Scientist: The target is a BON domain-containing protein, with the sequence: MVFKAATFHGTELYLESEQARRSALESAVANALAVAGGIDASDVTVTAAGQEIRLDGSVATLQEVRRATAVAESIRGVRLVRNRIVVG

The starting nanobody, numbered sequentially along its chain, is: QVQLVESGGGLVQAGGSLRLSCAASGRTSSIWYMGWFRQAPGKEREIVGAIDLLDGGTYYADSVRGRVTISRDYAQNTVYLQMNSLKPEDTAVYYCAASTFYVGRGFALQEGYDYWGQGTQVTVSS

A model of the two together, with the target as the first chain:
């Protein structure tokens, strides 16, 4: 009798699919921030949880804090941005 | 570490006016947005309006646009919701909320707020 791993395989695919989706969303936002004009995002950290993006780190100006959120919001799949970037 | 206390609720006749207050205390300098939400029995909590505390910009839900105004008193860390031309459909518990994250468009979602008041009942009779 061949042990069919379909039950466990389905669970593994779900977990891998969620991790891959989270990594893709993080990468898309991080790349968008890296190429966006008018912001130096080199000290910005991007974390995704489902469709929520959290931004941490630092930028030089308050306008750049707002710009970081605007850039992240433009990425398909982002439902909510929580921005805790500090000015400094 | 932010506390919000609503007041000003009560019973009012249809067509009347009511002003709700939300007093913020604690680490109020960390607040980016304050919002007003309401929840009628058996319904989902919904946004009424919000104010960006840095630039004073306001937003109002379509269901109340033209009938409500959000303003603030900088000296008392208080945000107000002035409601006019009240309708029985406005009957709900009204909640004040604050966000200590910059959430951009997320100000329209209850998930964009990390601190909440206990709520104040508004009842509009015909």
């Amino acid at each position: 009798m061949v042990f069919k791993a379909a039950t466990f395989h389905g669970t593994e695919l779900y977990l891998e699919s969620e991790q891959a989706r989270r990594s893709a969303l993080e990468s898309a936002v991080a790349n968008a921030l890296a190429v966006a004009g008018g912001i130096d995002a080199s000290d910005v950290t991007v974390t995704a949880a489902g469709q929520e993006i959290r931004l941490d780190g630092s930028v030089a100006t308050l306008q750049e804090v707002r710009r970081a959120t605007a850039v992240a919001e433009s990425i398909r799949g982002v439902r909510l941005v929580r921005n805790r970037i500090v000015v400094g | 570490q932010v506390q919000l206390v609503e007041s000003g609720g009560g019973l009012v006749q249809a067509g009347g006016s009511l002003r709700l207050s939300c007093a913020a205390s604690g680490r109020t300098s960390s607040i980016w947005y304050m919002g007003w939400f309401r929840q009628a029995p058996g319904k989902e909590r919904e946004i009424v309006g919000a104010i960006d505390l840095l630039d004073g910009g306001t937003y109002y839900a379509d269901s109340v646009r033209g009938r409500v105004t959000i303003s603030r008193d900088y000296a008392q860390n208080t945000v107000y919701l002035q409601m006019n031309s009240l309708k029985p459909e406005d009957t709900a518990v009204y909640y004040c909320a604050a966000s200590t994250f910059y959430v951009g468009r997320g100000f329209a979602l209850q998930e964009g707020y990390d601190y909440w008041g206990q709520g104040t009942q508004v009842t509009v009779s015909s």

Colleague: The structures and outcomes here are all model predictions, untested by experiment.

Scientist: In the binder's CDR3 loop, would tyrosine 102 to valine with arginine 105 to glycine be a gain or a loss for binding?

Colleague: A predicted loss. In the parent sequence, Tyr102 packs against the target's Arg66, Thr69 and Asn83, hydrogen-bonds to Arg66 and pairs backbones with Asn83. Arg105 forms a salt bridge with the target's Glu73. Both replacements are much smaller and probably give up side-chain contacts, though the mutant cannot be placed reliably.

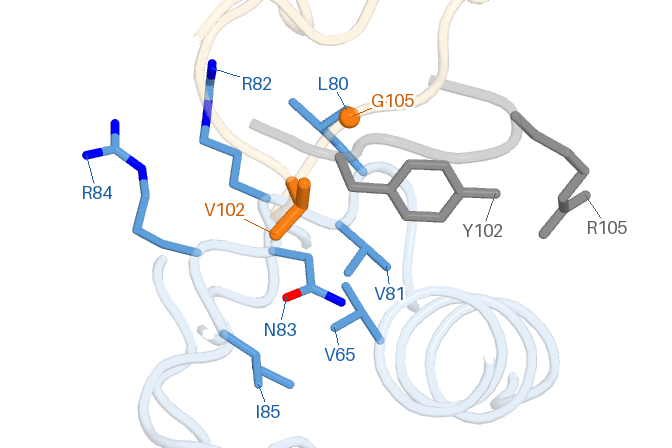
Tyrosine 102 to valine and arginine 105 to glycine, overlaid on the parent pose near target Val65 and Leu80 through Ile85, with old side chains gray, new ones orange and target residues blue. In every panel, a dashed line is a polar contact in that particular model; the discussion ignores those that don't recur across predictions.

Scientist: Do phenylalanine 101 to tryptophan and valine 103 to phenylalanine, also in CDR3, leave binding intact?

Colleague: No, they are predicted to impair it. Phe101 lies against the target's Arg82, Asn83 and Arg84, while Val103 grazes its Thr69, Glu73, Leu80 and Val81. The larger rings may crowd this surface, but their placement is uncertain.

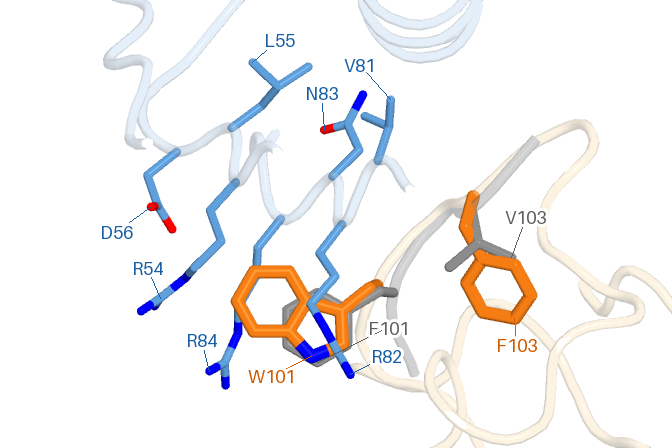
Phenylalanine 101 to tryptophan and valine 103 to phenylalanine, with target Val81 through Arg84.

Scientist: Any binding penalty from leucine 54 to aspartate in CDR2, with arginine 105 to proline?

Colleague: Yes, a large predicted penalty, and no dependable pose. Leu54 rests on the target's Leu62, a hydrophobic partner ill-suited to aspartate. Proline has neither the charge nor the backbone NH to reproduce Arg105's bonds to the target's Glu73. Either could be responsible.

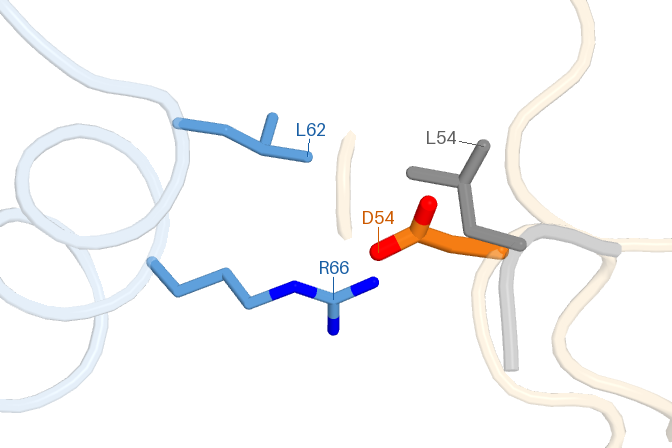
Leucine 54 to aspartate, overlaid on the parent pose beside target Leu62 and Arg66.

Scientist: Is the mutant with aspartate 55 to glutamate in CDR2 and arginine 105 to lysine likely to gain or lose affinity?

Colleague: Likely neither; predicted affinity holds. Asp55 only brushes the target's Arg66, whereas the longer glutamate packs against it and forms a salt bridge. Lys105 keeps the packing and backbone hydrogen bond to the target's Glu73 but loses that salt bridge. The effects may cancel, and the parent sequence stays.

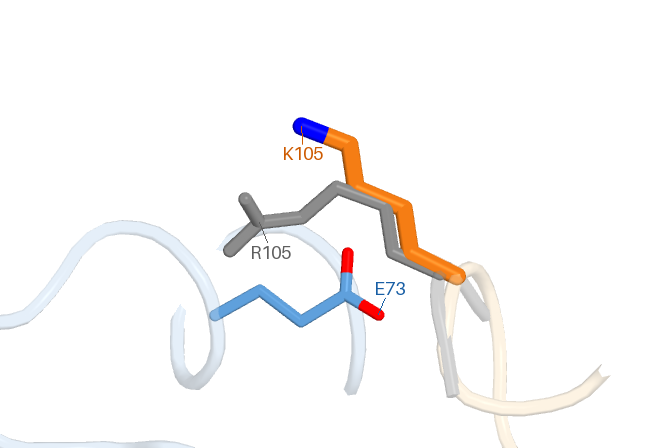
Arginine 105 to lysine, beside target Glu73.

Scientist: Do phenylalanine 101 to leucine and glycine 106 to arginine, in CDR3, cost us anything?

Colleague: Yes, much of the predicted binding is lost. Leucine removes the flat ring lying on the target's Arg82 through Arg84, and arginine adds bulk where Gly106 skims its Glu73 and Leu80. Without a trustworthy pose, both remain suspects.

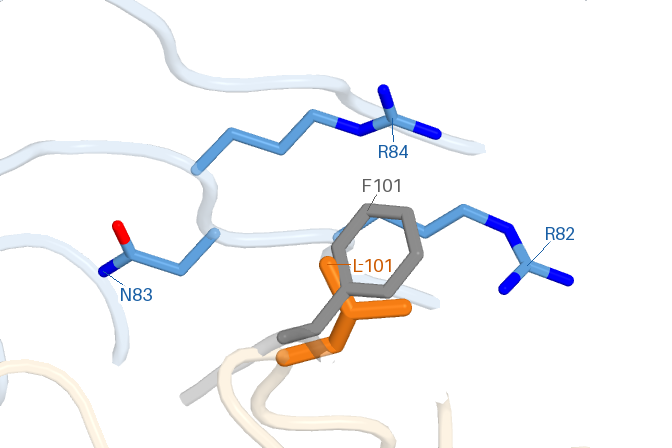
Phenylalanine 101 to leucine, with target Arg82, Asn83 and Arg84.

Scientist: Does arginine 105 to serine, with glycine 112 to methionine in the same loop, reduce affinity?

Colleague: Yes, sharply, the model predicts, and it finds no convincing arrangement. Serine cannot form a salt bridge with the target's Glu73. Methionine may also fit poorly where Gly112 passes the target's Leu80 and Arg82.

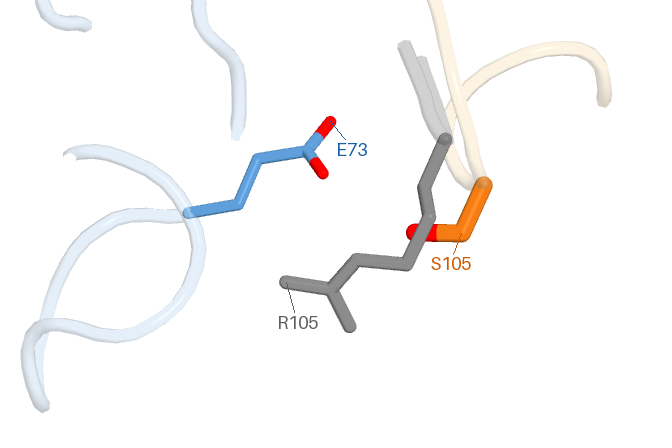
Arginine 105 to serine, overlaid on the parent pose at target Glu73.

Scientist: Would phenylalanine 101 to leucine be a gain or a loss alongside glutamate 111 to aspartate in CDR3?

Colleague: A predicted loss. Glu111 makes a salt bridge with the target's Arg79 and a backbone hydrogen bond to its Arg82. Aspartate keeps the charge but may fall short, although the pose is unresolved and the missing ring at 101 could equally matter.

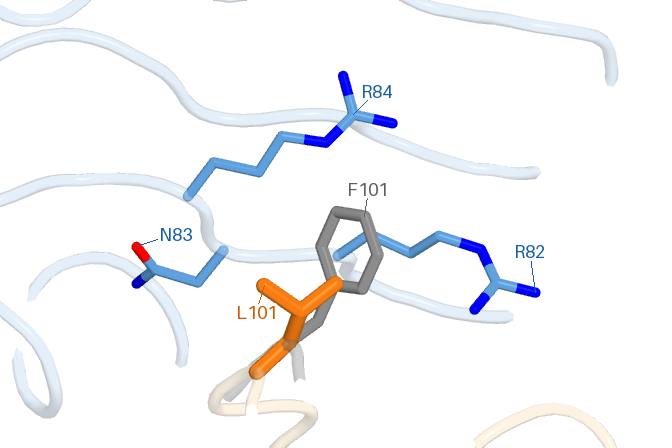
Phenylalanine 101 to leucine, beside target Arg82 through Arg84.

Scientist: Do phenylalanine 101 to glutamine and tyrosine 102 to tryptophan leave binding intact?

Colleague: No, modelled binding weakens and the pose becomes doubtful. Glutamine gives up aromatic packing on the target's Arg82 through Arg84. Tryptophan lacks tyrosine's hydroxyl and may be too broad for the site by the target's Arg66, Thr69 and Asn83.

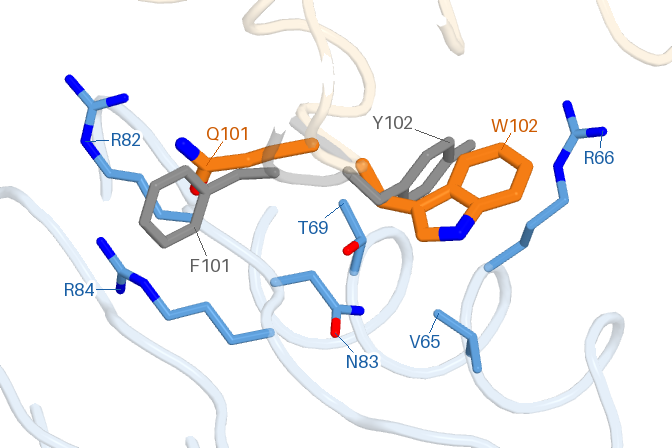
Phenylalanine 101 to glutamine and tyrosine 102 to tryptophan, with target Arg66, Thr69 and Arg82 through Arg84.

Scientist: Any penalty from phenylalanine 101 to glycine with leucine 109 to isoleucine in CDR3?

Colleague: Yes, a predicted penalty. Leu109 has only a glancing contact with the target's Arg79, so losing the whole side chain at 101 seems the likelier cause. There is no firm pose to confirm that.

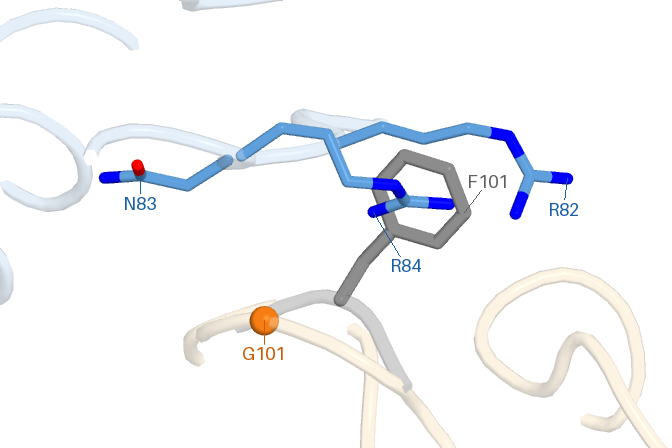
Phenylalanine 101 to glycine, with target Arg82, Asn83 and Arg84.

Scientist: Is aspartate 55 to serine, with threonine 100 to aspartate in CDR3, likely to gain or lose affinity?

Colleague: It is predicted to lose affinity, with no settled pose. Asp55 and Thr100 make only slight contact with the target's Arg66 and Arg84, respectively. Removing a negative charge near Arg66 might hurt, but such faint contacts explain little.

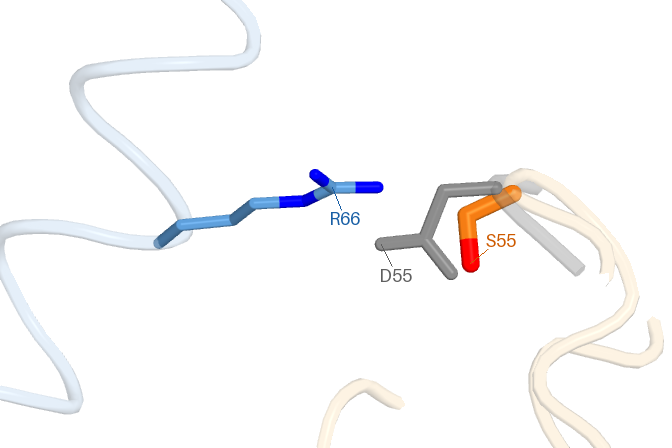
Aspartate 55 to serine, near target Arg66.

Scientist: Do aspartate 55 to asparagine and glycine 112 to serine cost us any binding?

Colleague: Yes, binding is expected to drop. Asparagine keeps the shape but removes the charge near the target's Arg66, while serine adds a side chain by its Leu80 and Arg82. The mutant's position is too uncertain to separate these effects.

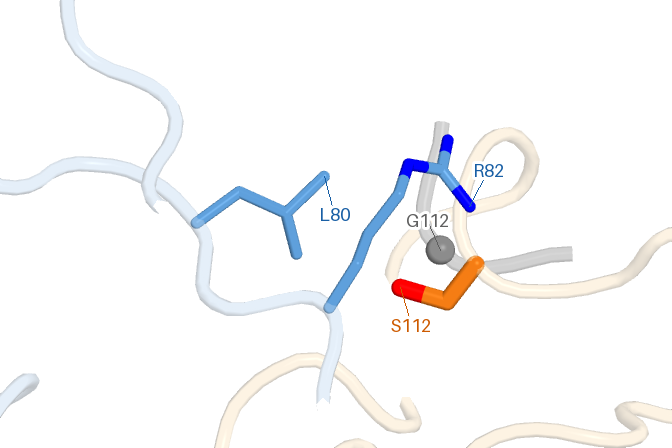
Glycine 112 to serine, near target Leu80 and Arg82.

Scientist: Does aspartate 52 to glutamate in CDR2, with phenylalanine 101 to tyrosine, reduce affinity?

Colleague: No, it greatly raises predicted affinity. Glu52 retains the salt bridge to the target's Arg66. Tyr101 keeps the ring packing and adds a hydrogen bond to the target's Arg84, while the binder's Tyr102 gains a backbone hydrogen bond to the target's Thr69. Adding polar contacts while preserving the packing probably helps, though the credit cannot be divided. This becomes the parent sequence.

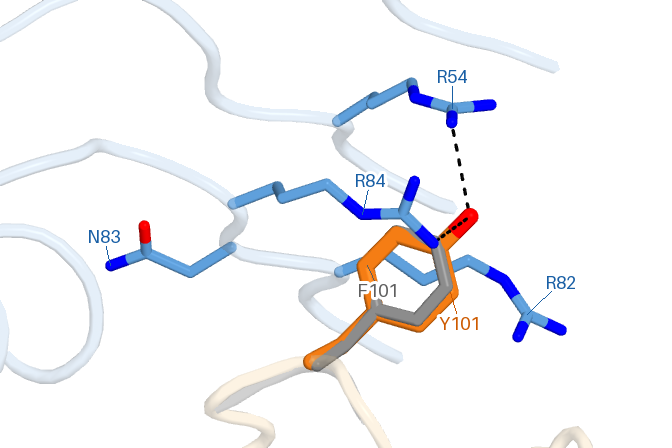
Phenylalanine 101 to tyrosine, with target Arg54, Arg82, Asn83 and Arg84.

Scientist: Would valine 103 to histidine with glutamate 111 to glutamine be a gain or a loss?

Colleague: A large predicted loss, without a credible pose. Histidine puts a polar ring by the target's Leu80 and Val81. Glutamine removes a charge near the target's arginines, although Glu111 makes only its backbone hydrogen bond to Arg82 in this parent sequence.

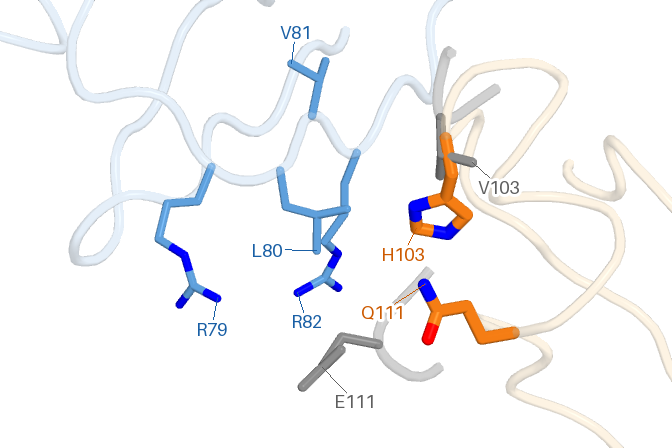
Valine 103 to histidine and glutamate 111 to glutamine, with target Arg79 through Arg82.

Scientist: Do leucine 54 to asparagine and valine 103 to proline leave binding intact?

Colleague: No, they severely impair modelled binding. Asn54 loses the packing on the target's Leu62 and merely brushes its Arg66. Pro103 still grazes the target's Glu73 and Val81, but neighbouring Tyr102 loses its backbone bond to the target's Thr69, perhaps because proline distorts the loop.

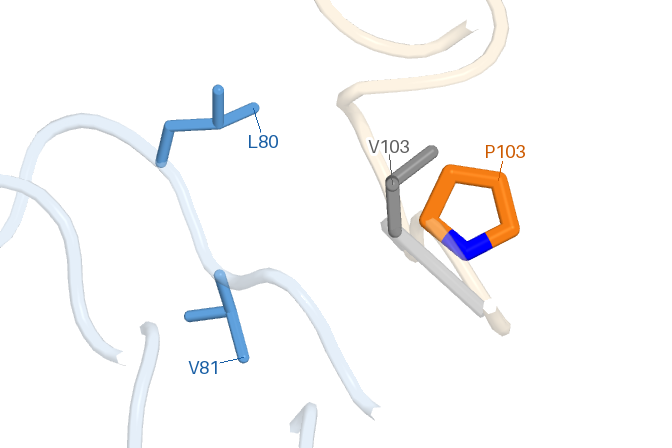
Valine 103 to proline, near target Leu80 and Val81.

Scientist: Any penalty from reverting glutamate 52 to aspartate, together with glutamate 111 to isoleucine?

Colleague: Yes, a heavy one is predicted, and the pose is unreliable. Aspartate at 52 reaches the target's Arg66 in the starting design, but reverting may surrender some of the earlier gain. Isoleucine at 111 puts a hydrophobic group by the target's charged Arg79 and Arg82.

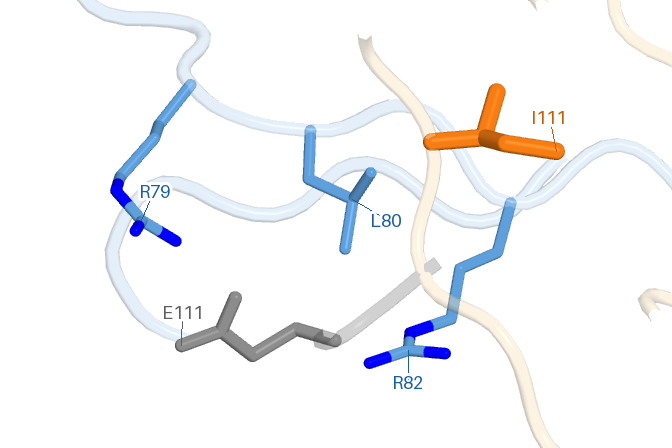
Glutamate 111 to isoleucine, overlaid on the parent pose with target Arg79, Leu80 and Arg82.

Scientist: Is leucine 54 to isoleucine with valine 103 to isoleucine likely to gain or lose affinity?

Colleague: Likely to gain, by the prediction. Ile54 trades packing on the target's Leu62 for a light touch on its Arg66, and Ile103 still only skims the target's Thr69, Glu73 and Val81. Both stay hydrophobic, but the contacts don't explain the improvement. Both mutations join the parent sequence.

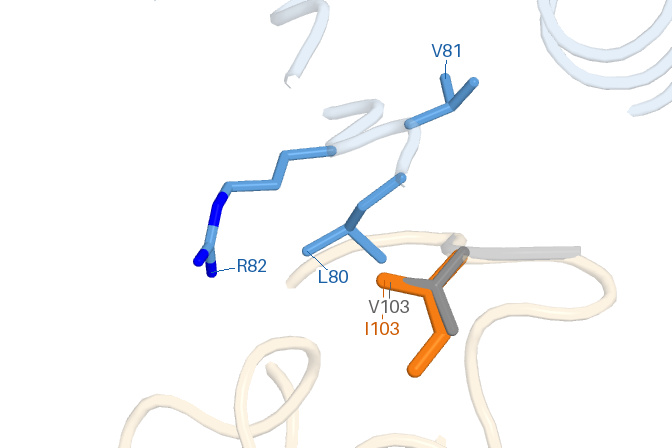
Valine 103 to isoleucine, with target Leu80, Val81 and Arg82.

Scientist: Do glycine 57 to aspartate in CDR2 and tyrosine 102 to histidine cost us anything?

Colleague: No, they gain predicted binding. His102 preserves the packing and the backbone pairing with the target's Asn83, and its side chain now hydrogen-bonds to the target's Thr69 in place of the backbone bond. Asp57 makes no lasting target contact, but the binder's Asp55 gains a salt bridge to the target's Arg66. Either mutation could contribute, and both carry forward.

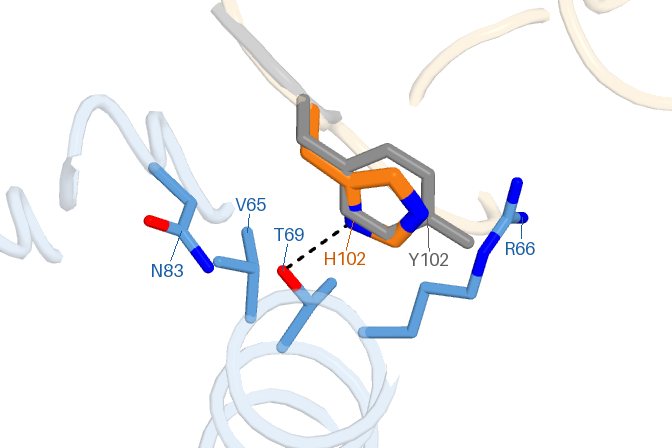
Tyrosine 102 to histidine, with target Val65, Arg66, Thr69 and Asn83.

Scientist: Does glycine 106 to valine with glycine 112 to arginine reduce affinity?

Colleague: Yes, predicted affinity falls steeply, leaving no clear pose. Both glycines lightly touch the target's Leu80. Side chains here may crowd it or restrict the loop's shape.

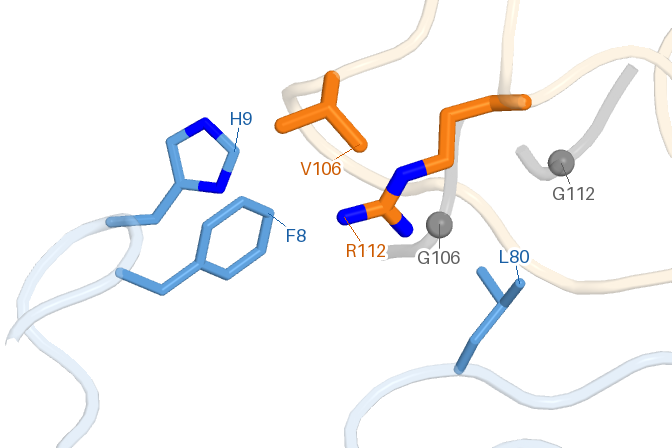
Glycine 106 to valine and glycine 112 to arginine, with target Phe8, His9 and Leu80.

Scientist: Would tyrosine 101 to glycine with glycine 112 to tyrosine be a gain or a loss?

Colleague: A large predicted loss. Gly101 gives up the ring packing and only grazes the target's Asn83 and Arg84, and the binder's Glu111 loses a salt bridge to the target's Arg79, present in this parent sequence. Tyr112 packs on the target's Leu80 and the binder's Asp114 gains a salt bridge to the target's Arg82, but these apparently cannot compensate.

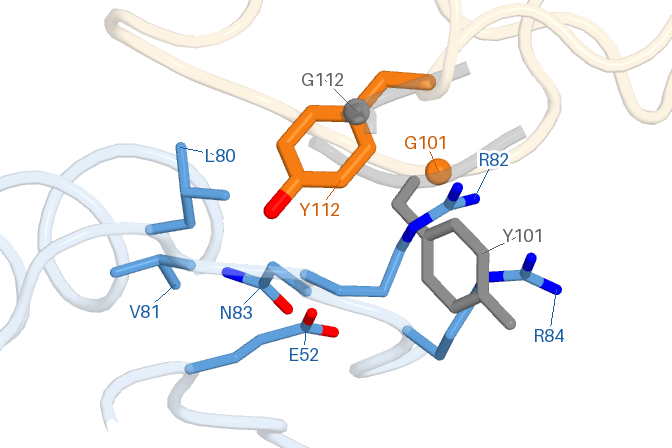
Tyrosine 101 to glycine and glycine 112 to tyrosine, with target Glu52 and Leu80 through Arg84.

Scientist: Which design comes out best overall?

Colleague: The one carrying Glu52, Ile54, Asp57, Tyr101, His102 and Ile103. It has a confidently modelled interface and is predicted to bind far better than the start: QVQLVESGGGLVQAGGSLRLSCAASGRTSSIWYMGWFRQAPGKEREIVGAIELIDGDTYYADSVRGRVTISRDYAQNTVYLQMNSLKPEDTAVYYCAASTYHIGRGFALQEGYDYWGQGTQVTVSS

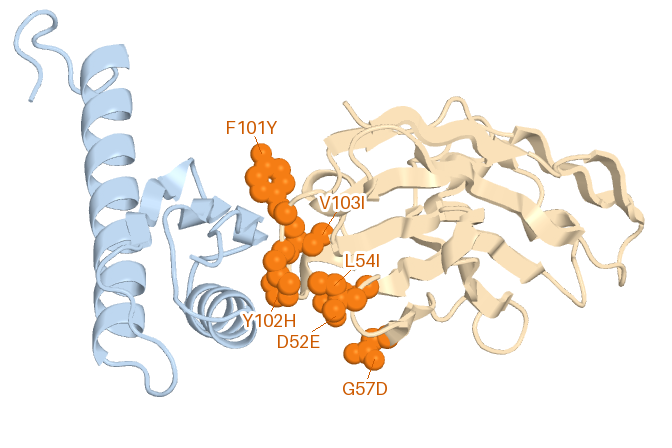
The final complex, with the target pale blue, the binder pale orange and side chains that differ from the start as orange spheres.

Scientist: So what does this target want from a binder?

Colleague: Along the target's helix, the predictions favor hydrophobic packing by the binder's Trp32 on Leu62 and Val65, joined on Leu62 by Ile54 in the final model. They favor acids at binder positions 52 and 55 facing Arg66, and arginine at 105 facing Glu73, with lysine tolerated in one pairing.

On the target's neighbouring strand and loops, they favor an aromatic ring, preferably tyrosine, at binder position 101 over Arg82 through Arg84, and glutamate at 111 near Arg79. Histidine at 102 links helix and strand, bonding to the target's Thr69 and Asn83, and isoleucine suits position 103.

They disfavor losing the ring at 101, neutralizing 55 or 111, polar residues at 54, rings at 103, proline at 103 or 105, and replacing the glycines at 106 and 112. Since every mutant carries two mutations, these preferences are inferred from pairs.